Side-chain changes in a minibinder against Cmr5

The target was Cmr5, a CRISPR type III-B/RAMP module-associated protein from Caldicellulosiruptor, possibly represented here by just one domain.

Target sequence: MKEEARKEIIKMLVQWADEIGENKNFWKQNRELGKTNIRTTATAILQASCYDEVKLFLEYKGSRKNTGWDKPFNNNTTFANYIINKIEDLRKKVDEKYKEDPTFDKEKEVIELAARFLGYIYWKIYGLVNQKENEERQPQNSNQSPQMKGTNYQGRSDSRQSRS

Starting design, a 77-residue minibinder: MSKKLKKLIEKYEELIKLYEEAKETGDTTKFKKVFEEFNDILDKYEQSPEGDGLAIVVFGLIAAKIFGKIKELEENN

Predicted starting complex, target first:
């Protein structure tokens, strides 16, 4: 039960990271977030004692100007709030999968999976934020061939998305 | 130890005292002002070549806890 439930949740986290990576303009405009702050945030989350501290940390990040966490990621949602909402959905999934084991430390599981999720985001966007020469050319090309644009990350949770 | 890291430690020690004062007086003005100074130093430290990854994490967590304390103080008013 734990092994299969965790595999399903990890698959979901990878899918979410794929969707997040499809917003290429966001990552091009917020390079410091992708280069460093996602990783340091993932590390900091692992030090949290409970879910409420994870949420508080992300709220703090979103309160700071020009961190990328404060920037719109989609309509009416900052990146910090988008991630908080995903982690709340993660918590609901962990609660569902382990509801018959009240002694299982669900908060520790959520914390570890949330940090892993940020790690997946870091991996998905790595090339976008660490290439200097692409920056001088990419804006023009990204309009021309955003292979995943037709699948639009926000409205496409219904069927295929994604990635190639 | 870098100058920015030393300043972060000094500002954190000041913030510990200012939190206790804000709890007693109900006035968070000075606490919040020094917290913004701490955040500015931390932002510069994180962006500098001398910024240590572990220290960035530790002081980031400290900053988040202080942010939470400000929220609590302002909600209880």
């Amino acid at each position: 039960m734990k092994e299969e439930a965790r595999k399903e949740i990890i698959k979901m986290l990878v899918q979410w990271a794929d969707e997040i990576g499809e917003n290429k303009n966001f990552w091009k405009q917020n390079r410091e977030l992708g280069k460093t702050n996602i990783r340091t945030t993932a590390t900091a989350i692992l030090q949290a004692s409970c879910y409420d501290e994870v949420k508080l940390f992300l709220e703090y990040k979103g309160s700071r100007k020009n961190t990328g966490w404060d920037k719109p990621f989609n309509n009416n949602t900052t990146f910090a709030n988008y991630i908080i909402n995903k982690i709340e959905d993660l918590r609901k999934k962990v609660d569902e999968k382990y509801k018959e084991d009240p002694t299982f430390d669900k908060e520790k599981e959520v914390i570890e999976l949330a940090a892993r999720f940020l790690g997946y985001i870091y991996w998905k966007i790595y090339g976008l934020v660490n290439q200097k020469e692409n920056e001088e050319r990419q804006p023009q090309n990204s309009n021309q061939s955003p292979q995943m644009k037709g699948t639009n990350y926000q409205g496409r949770s219904d069927s295929r998305q994604s990635r190639s | 130890m870098s100058k920015k890291l030393k300043k972060l430690i000094e500002k954190y020690e000041e913030l510990i005292k200012l939190y206790e004062e804000a709890k007693e007086t109900g006035d968070t003005t000075k606490f919040k002002k020094v917290f913004e100074e701490f955040n500015d130093i931390l932002d510069k430290y994180e962006q500098s070549p001398e910024g240590d990854g572990l220290a960035i994490v530790v002081f980031g967590l400290i900053a988040a806890k202080i942010f939470g304390k400000i929220k609590e103080l302002e909600e209880n008013n």

All structures and all gains, losses and ties in binding were computed, not measured.

The starting design lay with its second and third helices against a mostly helical patch of the target. From helix 2, Phe35 and Asn39 met target Tyr60, Glu36, Asp40 and Asp43 formed salt bridges with target Arg64, and Glu46 hydrogen-bonded to target Asn37. From helix 3, Ile56, Val57, Leu61, Ala63 and Ala64 covered target Thr40, Thr43, Ala44, Gln47, Phe57 and Tyr60. Further along, Phe67 rested against target Leu56, Glu59, Tyr60 and Ser63, and Lys71 paired with target Glu59. Each candidate was compared with the parent, the best design up to that point, and every changed residue belongs to the binder.

With Ala55→Leu + Gly60→Ser, both in helix 3, predicted binding came out stronger than for the starting design. Position 55 made no lasting contact with the target as either residue. Gly60 had only grazed target Phe57 and Tyr60, whereas serine settled against Phe57. A small side chain may have filled a gap there, and replacing glycine often steadies a helix, but the two changes were not tested apart. This candidate became the parent.

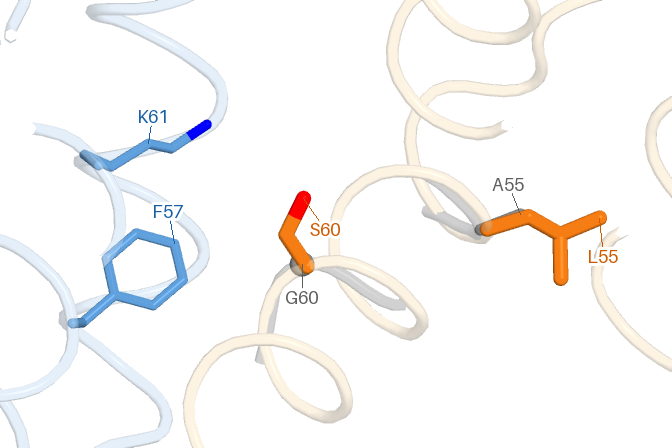
Gly60→Ser + Ala55→Leu near target Phe57 and Lys61, with old side chains in gray, new ones in orange and target residues in blue. Only one of the repeated predictions is pictured each time, with dashes for its possible hydrogen bonds; the text counts only contacts that most of the models share.

The candidate carrying Glu20→Lys + Glu72→Ala was predicted to bind about as tightly as the parent. Neither position 20 in helix 1 nor position 72 in helix 3 engaged the target before or after, which probably explains why reversing one charge and removing another mattered so little. The parent was kept.

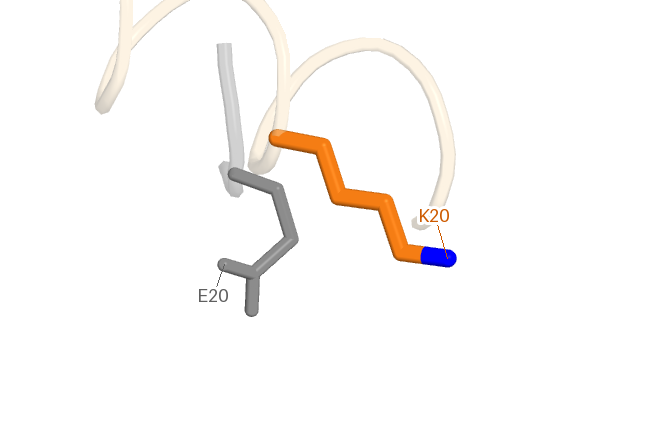
Glu20→Lys, with no target residue close enough to be drawn.

Ala63→Met + Ala64→Phe made the binder far less sticky toward the target in the model. Both helix 3 alanines had lain against target Tyr60, and Ala64 also against Phe57. The candidate could not be placed reliably, so its contacts were unknown. Alanine lets a helix approach aromatic rings closely, and the larger side chains probably had no room. Both changes were dropped.

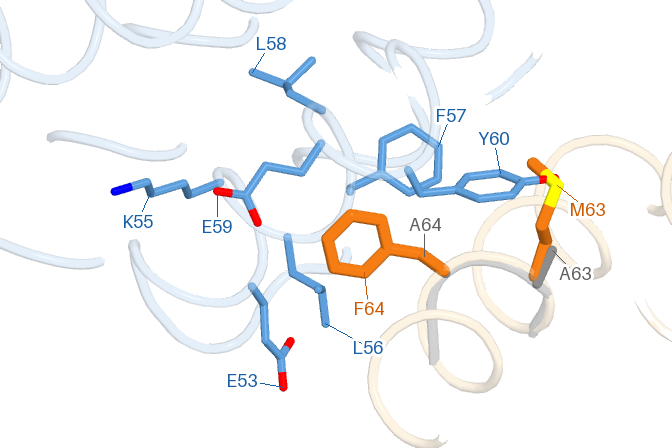
Ala64→Phe + Ala63→Met laid onto the parent's pose, with target residues including Leu56, Phe57 and Tyr60.

For Asp40→Ser + Leu61→Asn + Phe67→His, computed binding was far weaker than for the parent, again without a trustworthy pose. Asp40 had supplied a salt bridge to target Arg64, Leu61 had covered target Ala44, Gln47 and Phe57, and Phe67 had spanned the patch from target Leu56 to Ser63. Losing a charge while making two hydrophobic residues more polar plausibly undid the interface, though the share of each was unclear. The parent stayed.

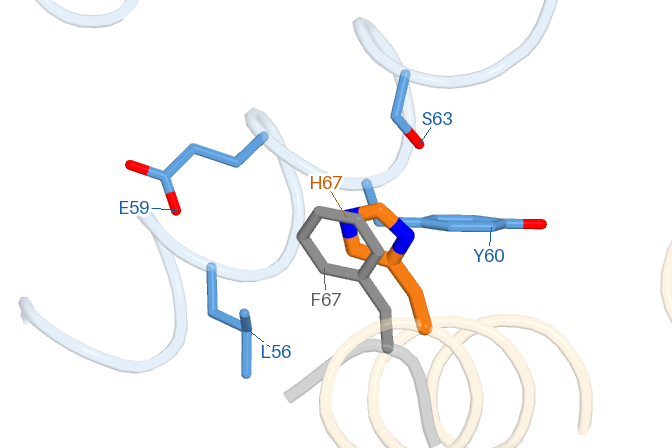
Phe67→His beside target Leu56, Glu59, Tyr60 and Ser63.

The complex with Glu46→Leu + Val57→Arg was predicted to hold less tightly than the parent's. Leucine could not keep the hydrogen bond from Glu46 to target Asn37 and only brushed that area. Arg57 still lay against target Thr43 and Ala44 but lost the valine's contact with Thr40, and binder Leu61 came away from target Ala44 and Phe57. A new salt bridge from binder Asp52 to target Arg39 apparently did not make up for this, and the candidate was set aside.

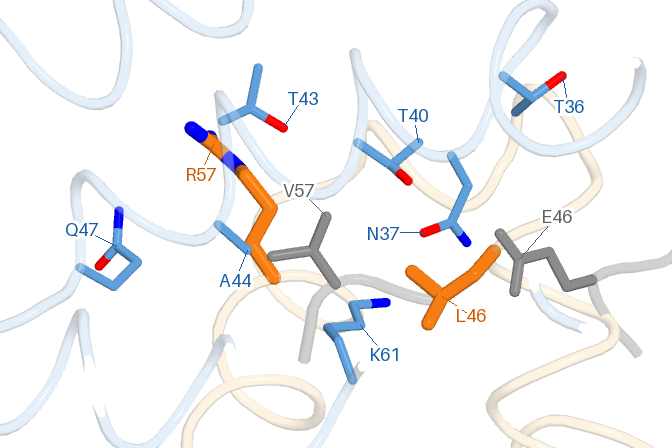
Val57→Arg + Glu46→Leu among target residues including Asn37, Thr40, Thr43 and Ala44.

Gln47→Asn + Gly53→Asp + Ala64→Gly left the binder stickier than the parent, as modelled. Positions 47 in helix 2 and 53 in helix 3 had made no stable contact; now Asn47 lay against target Glu32 and Asp53 formed a salt bridge with target Arg39. Gly64 only skimmed the aromatic rings that alanine had touched, and binder Leu61 lost contact with target Phe57. The new charge pair was a plausible source of the gain, but it was not isolated. All three changes were carried forward in a new parent.

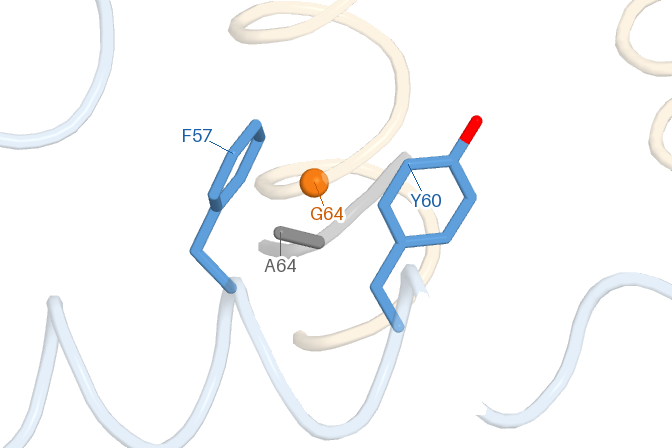
Ala64→Gly next to target Phe57 and Tyr60.

With Leu42→Phe + Asp53→Glu, predicted binding fell far below the parent's. Glu53 kept the salt bridge to target Arg39. Leu42 in helix 2 had been at the fringe of target Tyr60, and phenylalanine stayed there, also grazing Arg64. These contacts did not explain the loss. The ring may have crowded the binder's own helices, or the longer acid may have paired less favorably. Neither change was kept.

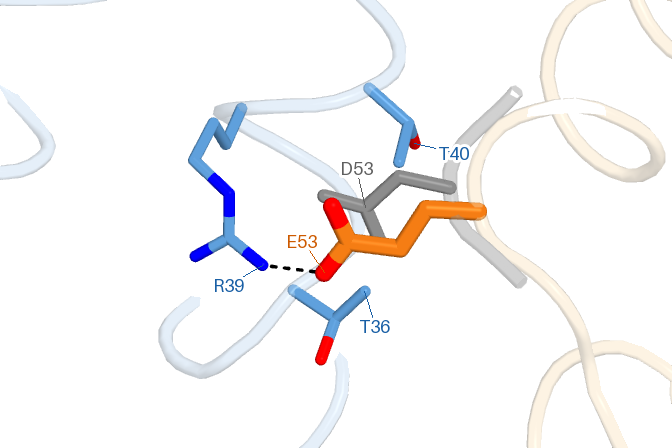
Asp53→Glu near target Thr36, Arg39 and Thr40.

The Phe35→Leu + Leu42→Val candidate was computed to bind far less tightly than the parent and had no dependable placement. Phe35 had rested against target Tyr60, with Leu42 at that ring's edge. Shrinking both helix 2 residues may have removed support around the tyrosine, and valine is also less suited to helices than leucine. The parent was retained.

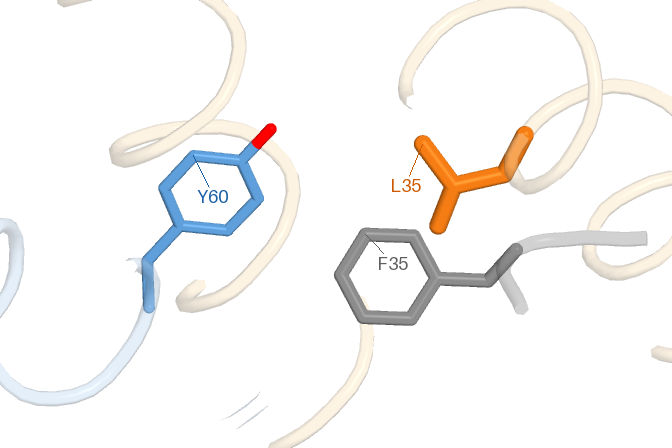
Phe35→Leu beside target Tyr60.

Leu42→Phe + Ile56→Val sharply lowered the binder's predicted grip. Phe42 again only grazed target Tyr60. Val56 kept the isoleucine's contact with target Thr40, although neighboring binder Val57 lost its own. So small a difference hardly accounted for the result. Both candidates containing Phe42 had now fared very poorly, which cast suspicion on that change without proving it responsible. The parent stood.

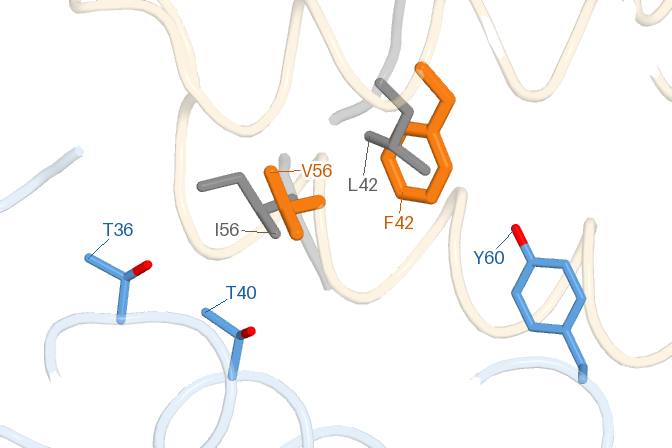
Ile56→Val + Leu42→Phe with target Thr36, Thr40 and Tyr60.

With Asp53→Gln + Ser60→Leu + Leu61→Glu, all in helix 3, modelled binding came out far weaker than for the parent. Neutral Gln53 lost the salt bridge to target Arg39. Glu61 kept contact with target Gln47 but not Ala44, placing a charge where a hydrophobic side chain had been. Leu60 reached target Thr40 as well as Phe57, and binder Asn47 gained a hydrogen bond to target Glu32, yet these additions seemed insufficient to offset the rest. The changes were discarded.

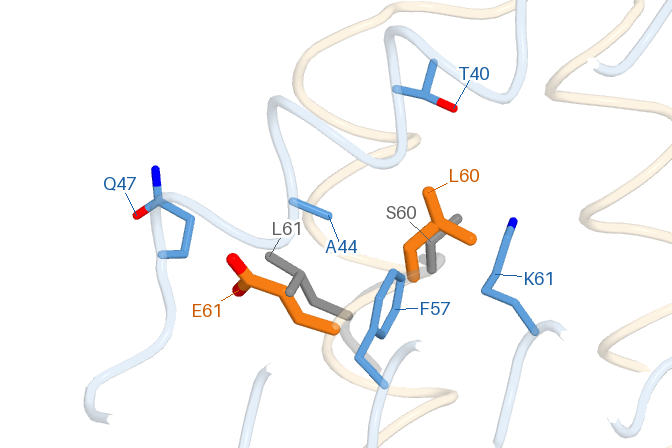
Ser60→Leu + Leu61→Glu facing target Thr40, Ala44, Gln47, Phe57 and Lys61.

The complex with Glu36→Leu + Leu61→Phe was predicted to be looser than the parent's. Glu36 had no persistent contact in this parent, despite its salt bridge in the starting design, and leucine made none either. Phe61 kept target Gln47 and reached Ala48 and Phe57 but left Ala44. The backbone of binder Val57 gained a hydrogen bond to target Gln47, while binder Asn47 parted from target Glu32. The larger ring may have nudged the binder out of its fit, and the candidate was not kept.

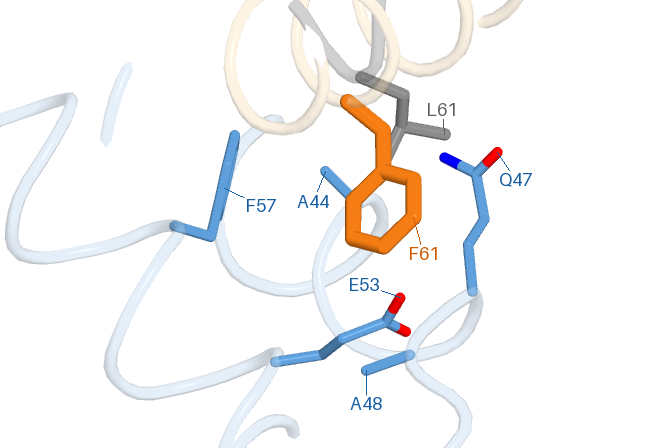
Leu61→Phe among target Ala44, Gln47, Ala48, Glu53 and Phe57.

Phe35→Arg + Pro49→Ala + Lys71→Met rendered the binder far less sticky by prediction, and its position on the target was uncertain. The changes removed the aromatic partner of target Tyr60, a loop proline that had not engaged the target, and the lysine paired with target Glu59. Arg35 would also have brought positive charge toward the region of target Arg64. Any of these could have contributed, and the parent remained in place.

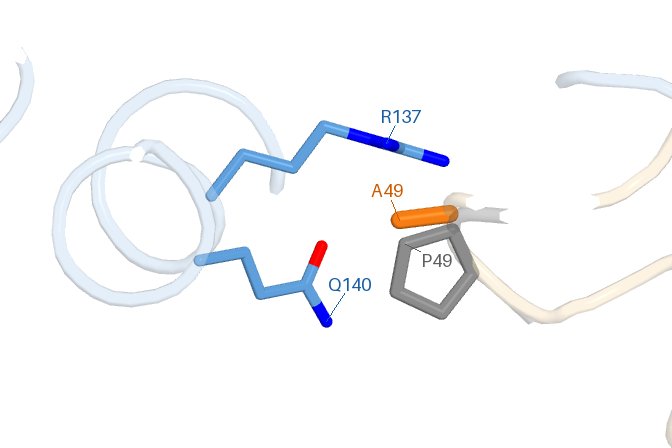
Pro49→Ala laid onto the parent's pose, with target Arg137 and Gln140.

For Asp53→Tyr + Leu61→Phe + Phe67→Leu, computed binding was much weaker than for the parent. Tyr53 gave up the salt bridge but lay along target Arg39, Thr40 and Thr43, hydrogen-bonding to Thr43 and the Arg39 backbone. Phe61 added target Ala48 and Phe57 to the leucine's contacts. Leu67, however, kept only target Tyr60, losing Leu56, Glu59 and Ser63. The new contacts apparently could not replace a charge pair and the broad coverage of Phe67. The candidate was dropped.

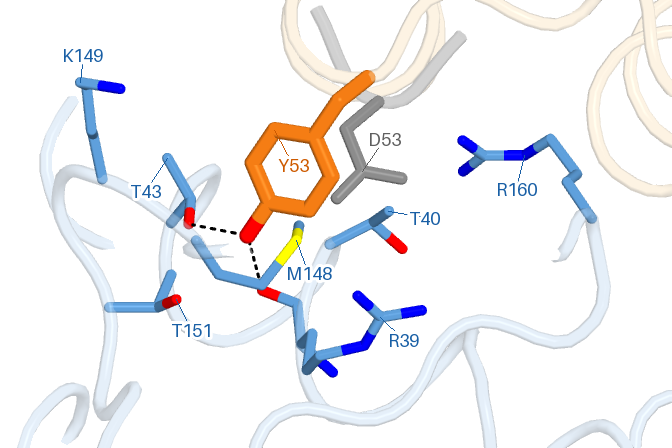
Asp53→Tyr with target residues including Arg39, Thr40 and Thr43.

The Ile16→Gln + Asn39→Ala candidate was predicted to bind far more tightly than the parent. Position 16 in helix 1 stayed clear of the target. Asn39 had lain against target Tyr60 and Arg64 with hydrogen bonds to both, whereas alanine simply rested against Arg64. The contacts alone did not explain the gain. Alanine favors helices and is easier to bury than an amide, which may have outweighed the lost bonds, but Gln16 could also have helped. This became the parent.

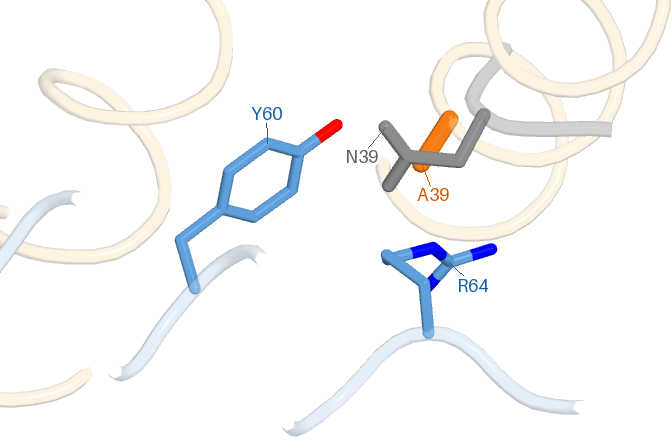
Asn39→Ala beside target Tyr60 and Arg64.

Tyr12→Asp + Val58→Asp left the binder with a far weaker predicted hold, and the pose shifted. Neither original residue, in helices 1 and 3 respectively, had engaged the target. Now Asp12 hydrogen-bonded to target Tyr153, outside the original site, and Asp58 brushed the same residue. Charges in place of two hydrophobic side chains may have disturbed the binder's own packing. The parent was kept.

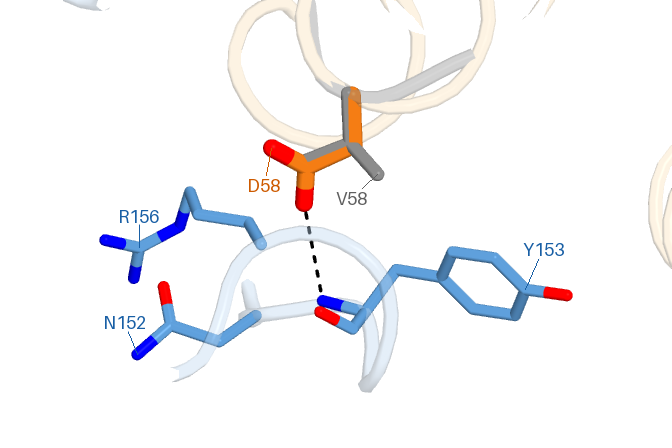
Val58→Asp near target Asn152, Tyr153 and Arg156, with the parent binder laid onto the new pose.

The best design overall therefore carried Ile16→Gln + Asn39→Ala + Gln47→Asn + Gly53→Asp + Ala55→Leu + Gly60→Ser + Ala64→Gly. It was predicted to bind far more strongly than the starting design, with a confidently modelled interface.

Final design: MSKKLKKLIEKYEELQKLYEEAKETGDTTKFKKVFEEFADILDKYENSPEGDDLLIVVFSLIAGKIFGKIKELEENN

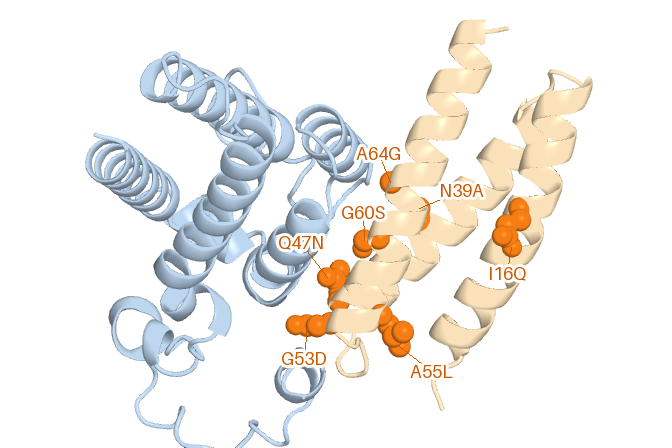
The whole final complex, with the target in pale blue, the binder in pale orange and side chains that differ from the start as orange spheres.

Since changes always came in groups, the preferences at single positions remained inferences. The predictions favored a hydrophobic center, with binder Phe35 and Phe67 against target Tyr60, and Ile56, Val57 and Leu61 over target Thr40, Thr43, Ala44 and Gln47. Near target Phe57, Tyr60 and Arg64 they favored small residues: Ala39, Ser60, Ala63 and Gly64. Around this center they favored complementary charges, with binder Glu36, Asp40 and Asp43 at target Arg64, Glu46 at target Asn37 and Lys61, Asp53 at target Arg39, and Lys71 at target Glu59.

The predictions argued against bulk at binder positions 60, 63 and 64, charged, polar or aromatic replacements for Leu61, arginine at 57, and giving up either phenylalanine or Asp53. They also favored keeping Leu42, Tyr12 and Val58, which touched the target little or not at all but may support the fold. Close fit and matched charges appeared to matter more to this target than added contacts.